The target is a bacterial PIN domain-containing protein: MNILLDTQMYLWYLAESKALTAERRKAIEKAHRVYVSAVSLWEAVIKISIGRLEADPRDLKDGIAASGFLELPMQVDHSITLSQLPLHHRDPFDRMLVAQAISERFELLTADTRLPPYSKLVRLL

The starting binder is a 118-residue nanobody (VHH): QWQLVESGGGLVQAGGSLRLSCTASGFEVTNYISGWYRQTAGNEREWVAFIGPGGSTIYADSVKGRFTISRDNAKNTVYLQMNSLKPEDTAVYYCATLDRGRKLRFSWGQGTPVTVSS

Folding the sequences together gives this model.
Amino acid sequence: MNILLDTQMYLWYLAESKALTAERRKAIEKAHRVYVSAVSLWEAVIKISIGRLEADPRDLKDGIAASGFLELPMQVDHSITLSQLPLHHRDPFDRMLVAQAISERFELLTADTRLPPYSKLVRLL
Amino acid sequence: QWQLVESGGGLVQAGGSLRLSCTASGFEVTNYISGWYRQTAGNEREWVAFIGPGGSTIYADSVKGRFTISRDNAKNTVYLQMNSLKPEDTAVYYCATLDRGRKLRFSWGQGTPVTVSS
Repeated sequence: MNILLDTQMYLWYLAESKALTAERRKAIEKAHRVYVSAVSLWEAVIKISIGRLEADPRDLKDGIAASGFLELPMQVDHSITLSQLPLHHRDPFDRMLVAQAISERFELLTADTRLPPYSKLVRLL
Repeated sequence: QWQLVESGGGLVQAGGSLRLSCTASGFEVTNYISGWYRQTAGNEREWVAFIGPGGSTIYADSVKGRFTISRDNAKNTVYLQMNSLKPEDTAVYYCATLDRGRKLRFSWGQGTPVTVSS
């Protein structure tokens, strides 16, 4: 089974945050492949630039490989899938991550209770 | 305080081998992602190998099959075995660990220069 991490799940994993519960860590470690999207790095870089995240963007990029995860680039088919999503909320990063998960047939691992209405592929933990 | 000290660099002829060592103090390397970066003049640092807390390893394509990263937990030391060295491997090599003291950035040693002569 392939998993796409939302941005927060990746940051928690990399930081060994207490918010990354044992159940969340186990789900990540049991996955066949774990992906981190270019969209998540874009969101993180914005947060760094406005002072909401203390991190180095290059270290976040290198952390993907260092964690044994794979990069997921953004593709045109992801944008087409995004155009078909209902407007349950307004966060463009979350909505693109959902679209990517649908397009690639990955489970999107998230703690955000707003995302499950988008798709059965959203795994709320 | 956390410290990383690299050693083992030097001058070697193409085709030769070197083993770099990185000894950590102030923390246990087995609990962190650790790795090696290198930097050539005029360029940004690039990663070459990582080893995770569970012992899994990842290599950059440019060094796969030639370099091996390993760890000795009893000595709190990370190694980079570099075989079949090429002039293109000439760089300053840095040990790095992901600083998990509530920050998401690597901490670095001072570097050990490696020169591979043709």

The site is mostly helical and rich in acidic residues. In the nanobody's CDR3, Leu104 sits in a hydrophobic patch formed by target Leu14, Ala15, Ala55 and Leu60, while Arg100, Lys103, Arg105 and Phe106 meet the surrounding carboxylates. Binder Ile33, Trp47 and Phe50 cover target Ala65 and Ala66. From the framework, Tyr37 hydrogen-bonds to target Asp62 and Glu44 forms a salt bridge with target Arg58.

Structures and outcomes alike come from a prediction model's assessment of the interface, and none is measured. Numbering is sequential along each chain and follows no antibody scheme. Each round modifies the template, meaning the best design so far.

## Round 1: Lys103Gly and Phe106Leu

Lys103Gly with Phe106Leu scores far below the starting template. In the template's CDR3, Lys103 rests against target Glu54, and Phe106 lies on target Asp59 and hydrogen-bonds to it through its backbone. Glycine removes a positive side chain and loosens the loop, while leucine gives up the flat ring. Either could matter, but the variant has no reliable pose to inspect.

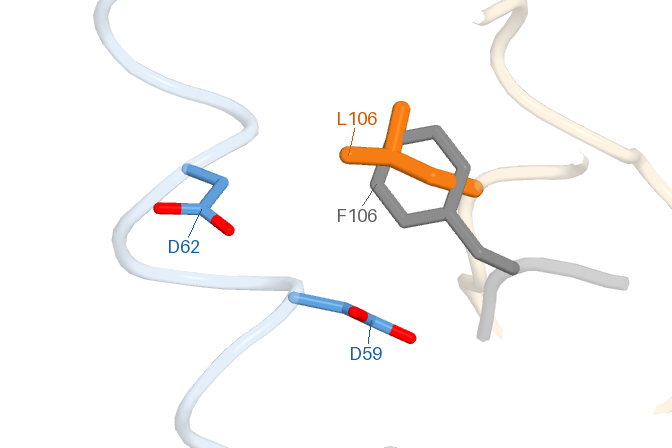
Phe106Leu beside target Asp59 and Asp62, with the old side chain in gray, the new one in orange and target residues in blue. The close-ups each come from a single predicted structure, whose polar contacts are dashed; the text follows the consensus of the predictions, so the two can differ.

## Round 2: Leu104Phe and Phe106Ser

With Leu104Phe and Phe106Ser, predicted affinity is much lower. Besides occupying the hydrophobic patch, binder Leu104 makes a main-chain hydrogen bond with target Asp56. A rigid ring may fit there less well than branched leucine, and serine offers little surface to replace Phe106 over target Asp59. This is inference from the template, since the model cannot place the variant with confidence.

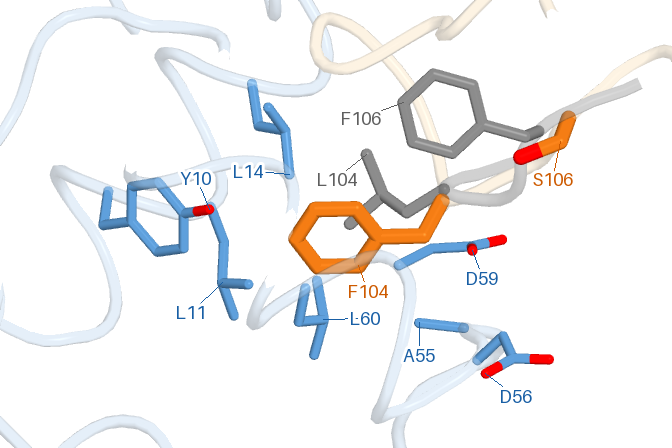
Leu104Phe and Phe106Ser laid onto the template's pose, near target Leu14, Ala55, Asp59 and Leu60.

## Round 3: Lys103Gly and Phe106Trp

Pairing Lys103Gly with Phe106Trp ranks worse than the template. The contacts at stake are again those with target Glu54 and Asp59, and what replaces them is uncertain. The drop is smaller than in round 1, which differs only at position 106. With glycine at 103, then, an aromatic ring seems a better stand-in for phenylalanine than leucine does.

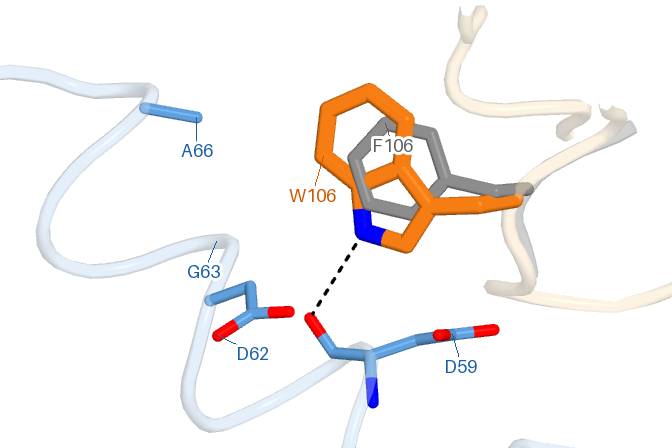
Phe106Trp with target Asp59, Asp62, Gly63 and Ala66.

## Round 4: Ile58Leu and Arg100Tyr

Ile58Leu plus Arg100Tyr is strongly disfavored by the calculation. Ile58 in CDR2 only grazes target Ala65 and Gly68, whereas Arg100 in CDR3 forms a salt bridge with target Glu16. Neutral tyrosine cannot keep that charge pair, which is a plausible cause. With no dependable pose and neither substitution tested alone, though, Ile58Leu may share the blame.

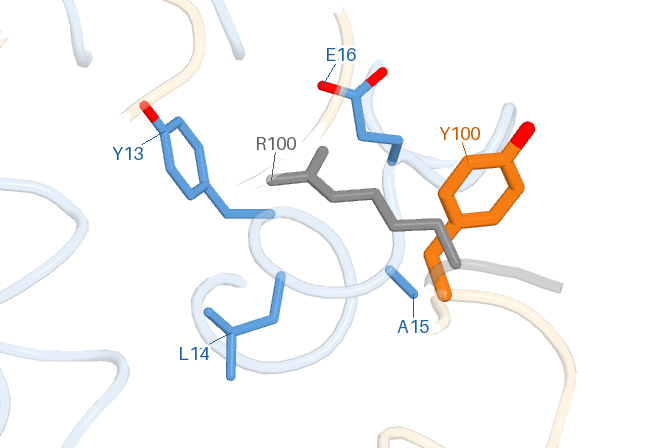
Arg100Tyr near target Tyr13, Leu14, Ala15 and Glu16.

## Round 5: Lys103Ala and Leu104Phe

The variant carrying Lys103Ala and Leu104Phe ranks far worse. Alanine lacks the length and charge that suit binder Lys103 to target Glu54, and phenylalanine asks the neighboring hydrophobic patch to accept a larger, flatter group. No clear binding mode emerges. Leu104Phe has now appeared in two large losses, which casts suspicion on it without isolating it.

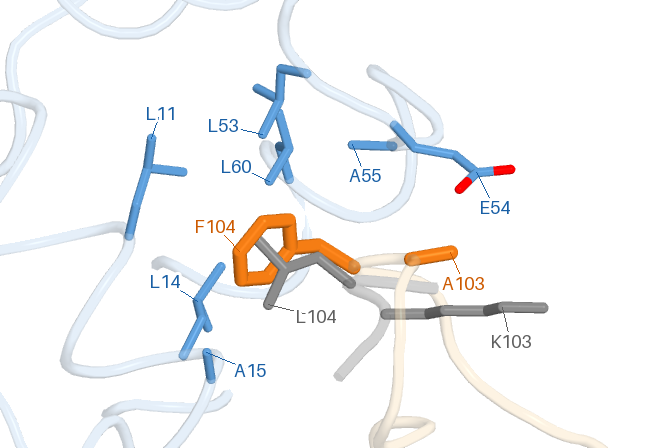
Leu104Phe and Lys103Ala among target Leu14, Ala15, Glu54, Ala55 and Leu60.

## Round 6: Ile33Tyr and Arg100His

Together, Ile33Tyr and Arg100His are expected to reduce affinity sharply. Ile33 in CDR1 packs against the methyl group of target Ala66, where tyrosine may be too bulky. Histidine is shorter than arginine and mostly uncharged at neutral pH, so it is probably a poorer partner for target Glu16. The variant's placement is too uncertain to check either idea.

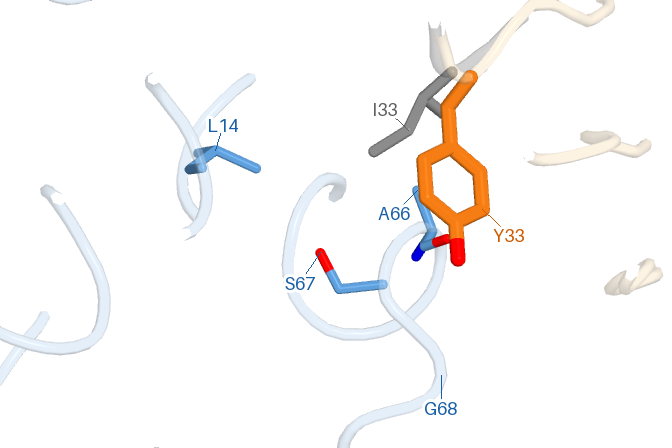
Ile33Tyr superimposed on the template's pose, with target Leu14, Ala66, Ser67 and Gly68.

## Round 7: Leu104Trp

Leu104Trp on its own scores below the template. Here the loss belongs to one position. Leucine touches target Leu14, Ala15, Ala55 and Leu60, while the tryptophan variant does not settle into a trustworthy pose. Both side chains are hydrophobic, so the patch appears to select for size and shape as well.

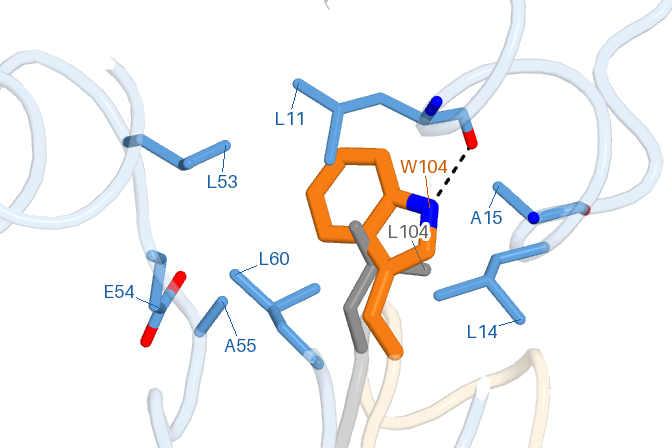
Leu104Trp at the patch around target Leu14, Ala15, Ala55 and Leu60.

## Round 8: Leu98Tyr and Leu104Glu

Introducing Leu98Tyr and Leu104Glu leaves predicted affinity far lower. Both CDR3 leucines contact target Leu14 in the template. Glutamate at 104 would put a negative charge on a nonpolar patch flanked by target Glu54 and Asp56, and tyrosine at 98 would add bulk next door. Desolvation and repulsion are reasonable guesses, although the new contacts are unresolved.

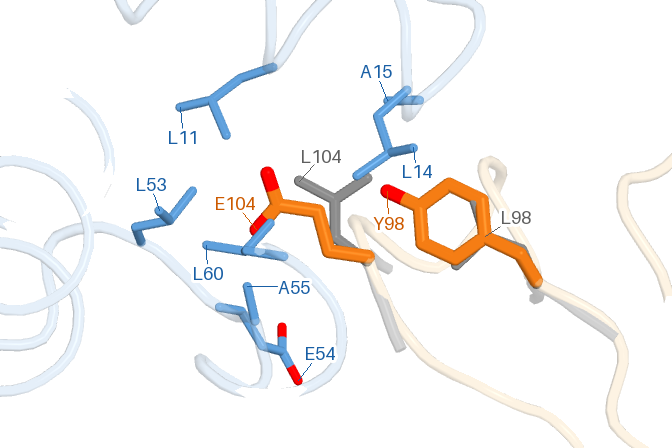
Leu104Glu and Leu98Tyr overlaid on the template's pose, near target Leu14, Glu54, Ala55 and Leu60.

## Round 9: Ile33Arg and Phe106Arg

The double substitution Ile33Arg and Phe106Arg is heavily disfavored by the calculation. Arginine might seem a natural match for an acidic site, but it replaces side chains that pack against target Ala66 and Asp59, and the model finds no convincing arrangement afterward. Extra positive charge apparently does not make up for that packing. The starting design remains the template.

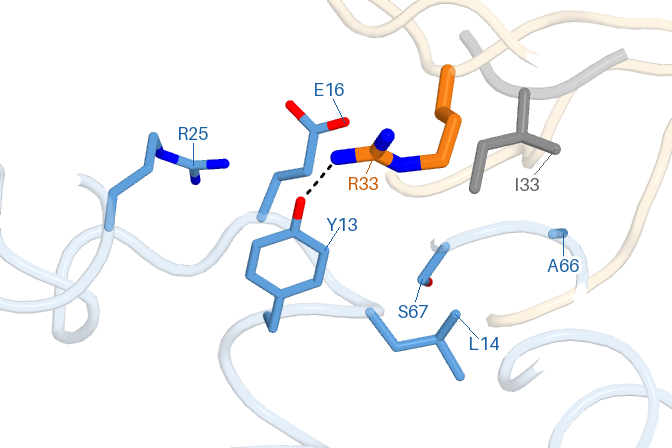
Ile33Arg with target Tyr13, Leu14, Glu16, Arg25 and Ala66.

## Round 10: Gly52Gln

Gly52Gln scores above the template. Gly52 in CDR2 has no consistent contact with the target, whereas glutamine reaches across to pack against target Ser67. The gain probably comes from filling unused space with a neutral, polar side chain that suits a serine neighbor. Gln52 is carried forward.

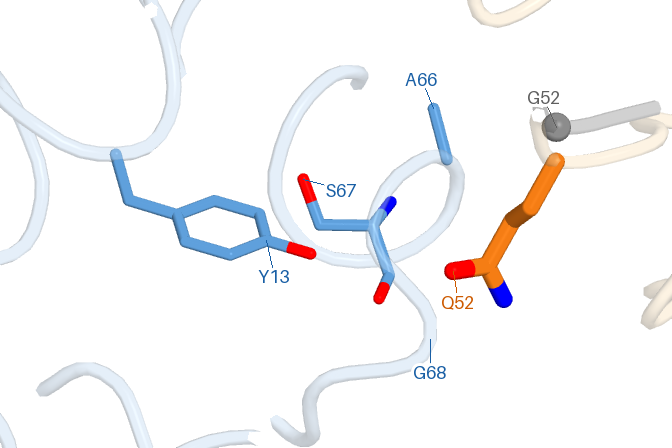
Gly52Gln facing target Tyr13, Ala66, Ser67 and Gly68.

## Round 11: Leu104Trp and Phe106Trp

Leu104Trp combined with Phe106Trp ranks far worse than the new template. Trp104 keeps leucine's packing partners and adds target Leu11 and Leu53. Trp106 still lies on target Asp59 and extends to Ala66, but loses the backbone hydrogen bond to Asp59. Binder Phe50 also picks up target Ala65. Wider contact need not mean a better fit, and the two bulky rings may push CDR3 out of its preferred position.

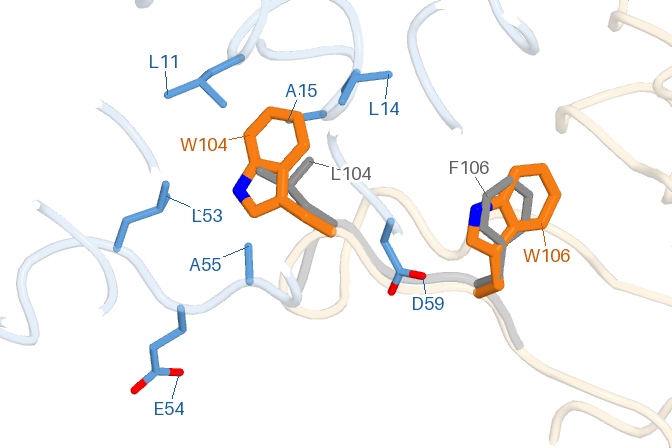
Leu104Trp and Phe106Trp with target Leu11, Leu14, Leu53, Ala55 and Asp59.

## Round 12: Gly54Arg and Ile58Thr

Gly54Arg and Ile58Thr, both in CDR2, are together expected to enhance affinity. In this template Ile58 leans on target Gly68. Threonine keeps the branched shape and adds a hydroxyl, which hydrogen-bonds to the backbone of target Ala65. Position 54 goes from no lasting contact to an arginine lying against target Arg25, a like-charge pairing that does not obviously explain a gain.

Elsewhere, binder Gln52 gains a hydrogen bond to target Tyr13, and binder Leu104 gains main-chain hydrogen bonds with target Glu54 and Asp56. The whole interface may be seating better. Both substitutions enter the template, with their shares of the credit unknown.

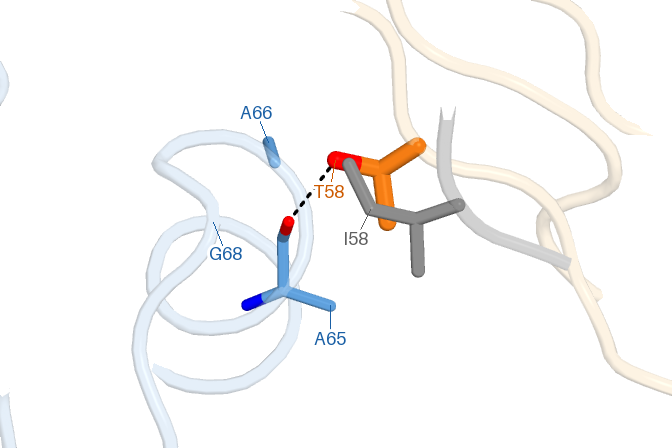
Ile58Thr beside target Ala65, Ala66 and Gly68.

## Round 13: Asp99Asn and Lys103Gly

With Asp99Asn and Lys103Gly, predicted affinity is higher. Binder Asp99 has no stable partner on the target, while asparagine sheds the negative charge and can donate a hydrogen bond, here to the backbone of target Ala15. Gly103 only brushes target Glu54, but binder Arg102 takes over from the lysine, packing against that glutamate and forming a salt bridge.

Lys103Gly also appears in the losses of rounds 1 and 3. Those may owe more to replacing Phe106, or glycine may be tolerated only in this newer background. Both substitutions are kept.

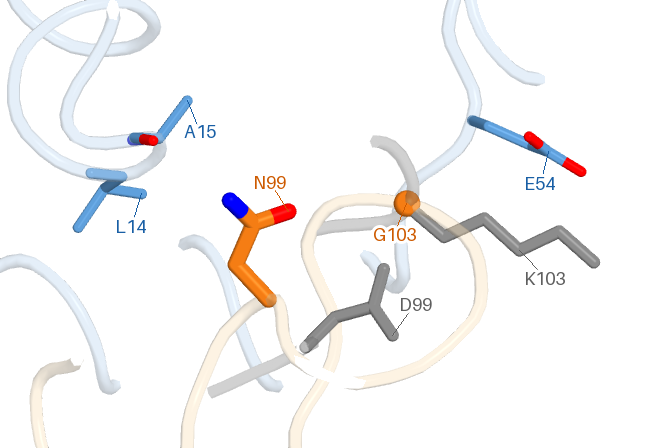
Lys103Gly and Asp99Asn with target Leu14, Ala15 and Glu54.

## Round 14: Arg54Thr and Gly103Leu

Arg54Thr with Gly103Leu is disfavored by the calculation. In the current template, binder Arg54 still lies beside target Arg25 but also forms salt bridges with target Glu16 and Glu29. Short, neutral threonine keeps none of these contacts. Leu103 does pack against target Glu54, and binder Arg105 against target Asp56. However, binder Arg102 loses its packing on Glu54, Pro53 its contact with target Glu16, and Asn99 its hydrogen bond to target Ala15. The lost interactions seem to outweigh the new ones.

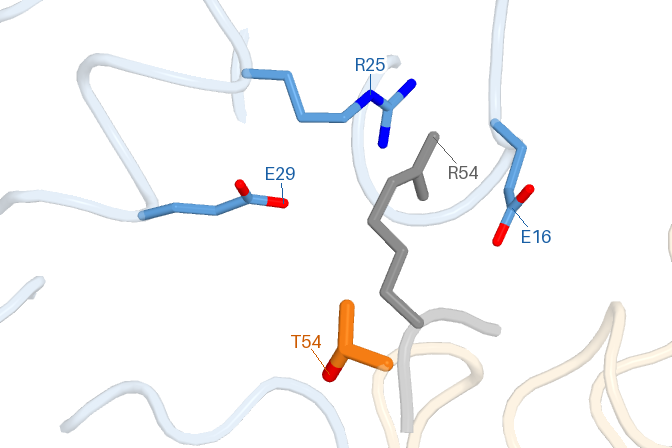
Arg54Thr opposite target Glu16, Arg25 and Glu29.

## Round 15: Arg54His and Phe106Lys

Arg54His plus Phe106Lys scores far below the template. His54 gives up arginine's salt bridges and just skims target Glu29. Lys106 forms a salt bridge with target Asp59, but the backbone hydrogen bond to that residue disappears. Binder Trp47, Leu98 and Asn99 also lose their interactions with target Asp62, Leu14 and Ala15, respectively. This suggests a broad disturbance that the new charge pair cannot offset.

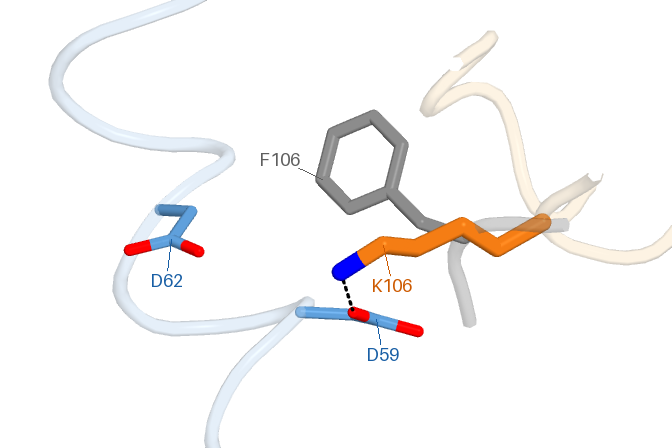
Phe106Lys next to target Asp59 and Asp62.

## Round 16: Thr58Val and Phe106Trp

The combination of Thr58Val and Phe106Trp ranks worse. Valine is about the size of threonine but has no hydroxyl, so the hydrogen bond to target Ala65 gives way to glancing contact with Ala65, Ala66 and Gly68. Trp106 retains the interactions with target Asp59 and adds Ala66. Meanwhile, binder Pro53, Arg102 and Leu104 lose packing on target Glu16, Glu54 and Ala55, respectively. The missing hydroxyl, the larger ring or both could be responsible, and the template stands.

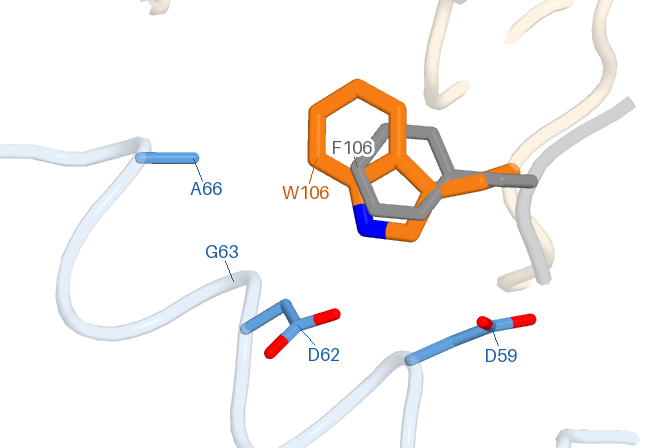
Phe106Trp alongside target Asp59, Asp62, Gly63 and Ala66.

## The resulting design

The best design overall comes from round 13. It carries Gly52Gln, Gly54Arg, Ile58Thr, Asp99Asn and Lys103Gly, ranks far better than the start and has a confidently predicted interface.

Its sequence is: QWQLVESGGGLVQAGGSLRLSCTASGFEVTNYISGWYRQTAGNEREWVAFIQPRGSTTYADSVKGRFTISRDNAKNTVYLQMNSLKPEDTAVYYCATLNRGRGLRFSWGQGTPVTVSS

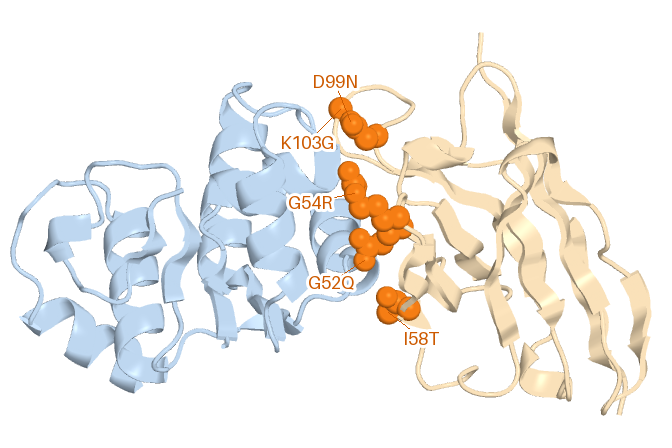
The whole final complex, with the target in pale blue, the binder in pale orange and side chains that differ from the start as orange spheres.

The predictions favor a binder with leucine at 104, in the patch around target Leu14 and Leu60, and phenylalanine at 106, with its backbone bonded to target Asp59. Every variant that changes either ranks worse, although only Leu104Trp is tested alone. Ile33 and Leu98 supply compact nonpolar packing nearby. Binder Tyr37, Glu44, Trp47 and Phe50 hold the target helix from Arg58 to Ala66, but are never varied.

Around that core, the calculation favors polar side chains with specific partners on the target: glutamine at 52 for Tyr13 and Ser67, threonine at 58 for the Ala65 backbone, and asparagine at 99 for the Ala15 backbone. Long, positive side chains suit the acidic edges, with binder Arg54 reaching target Glu16 and Glu29, and binder Arg102, next to Gly103, reaching target Glu54.

The predictions argue against large rings or a negative charge at 104, and against trading the packing at 33 or 106 for positive charge. Variants that replace Arg54 or Arg100, or remove the hydroxyl at 58, are also disfavored, though that evidence comes from paired substitutions.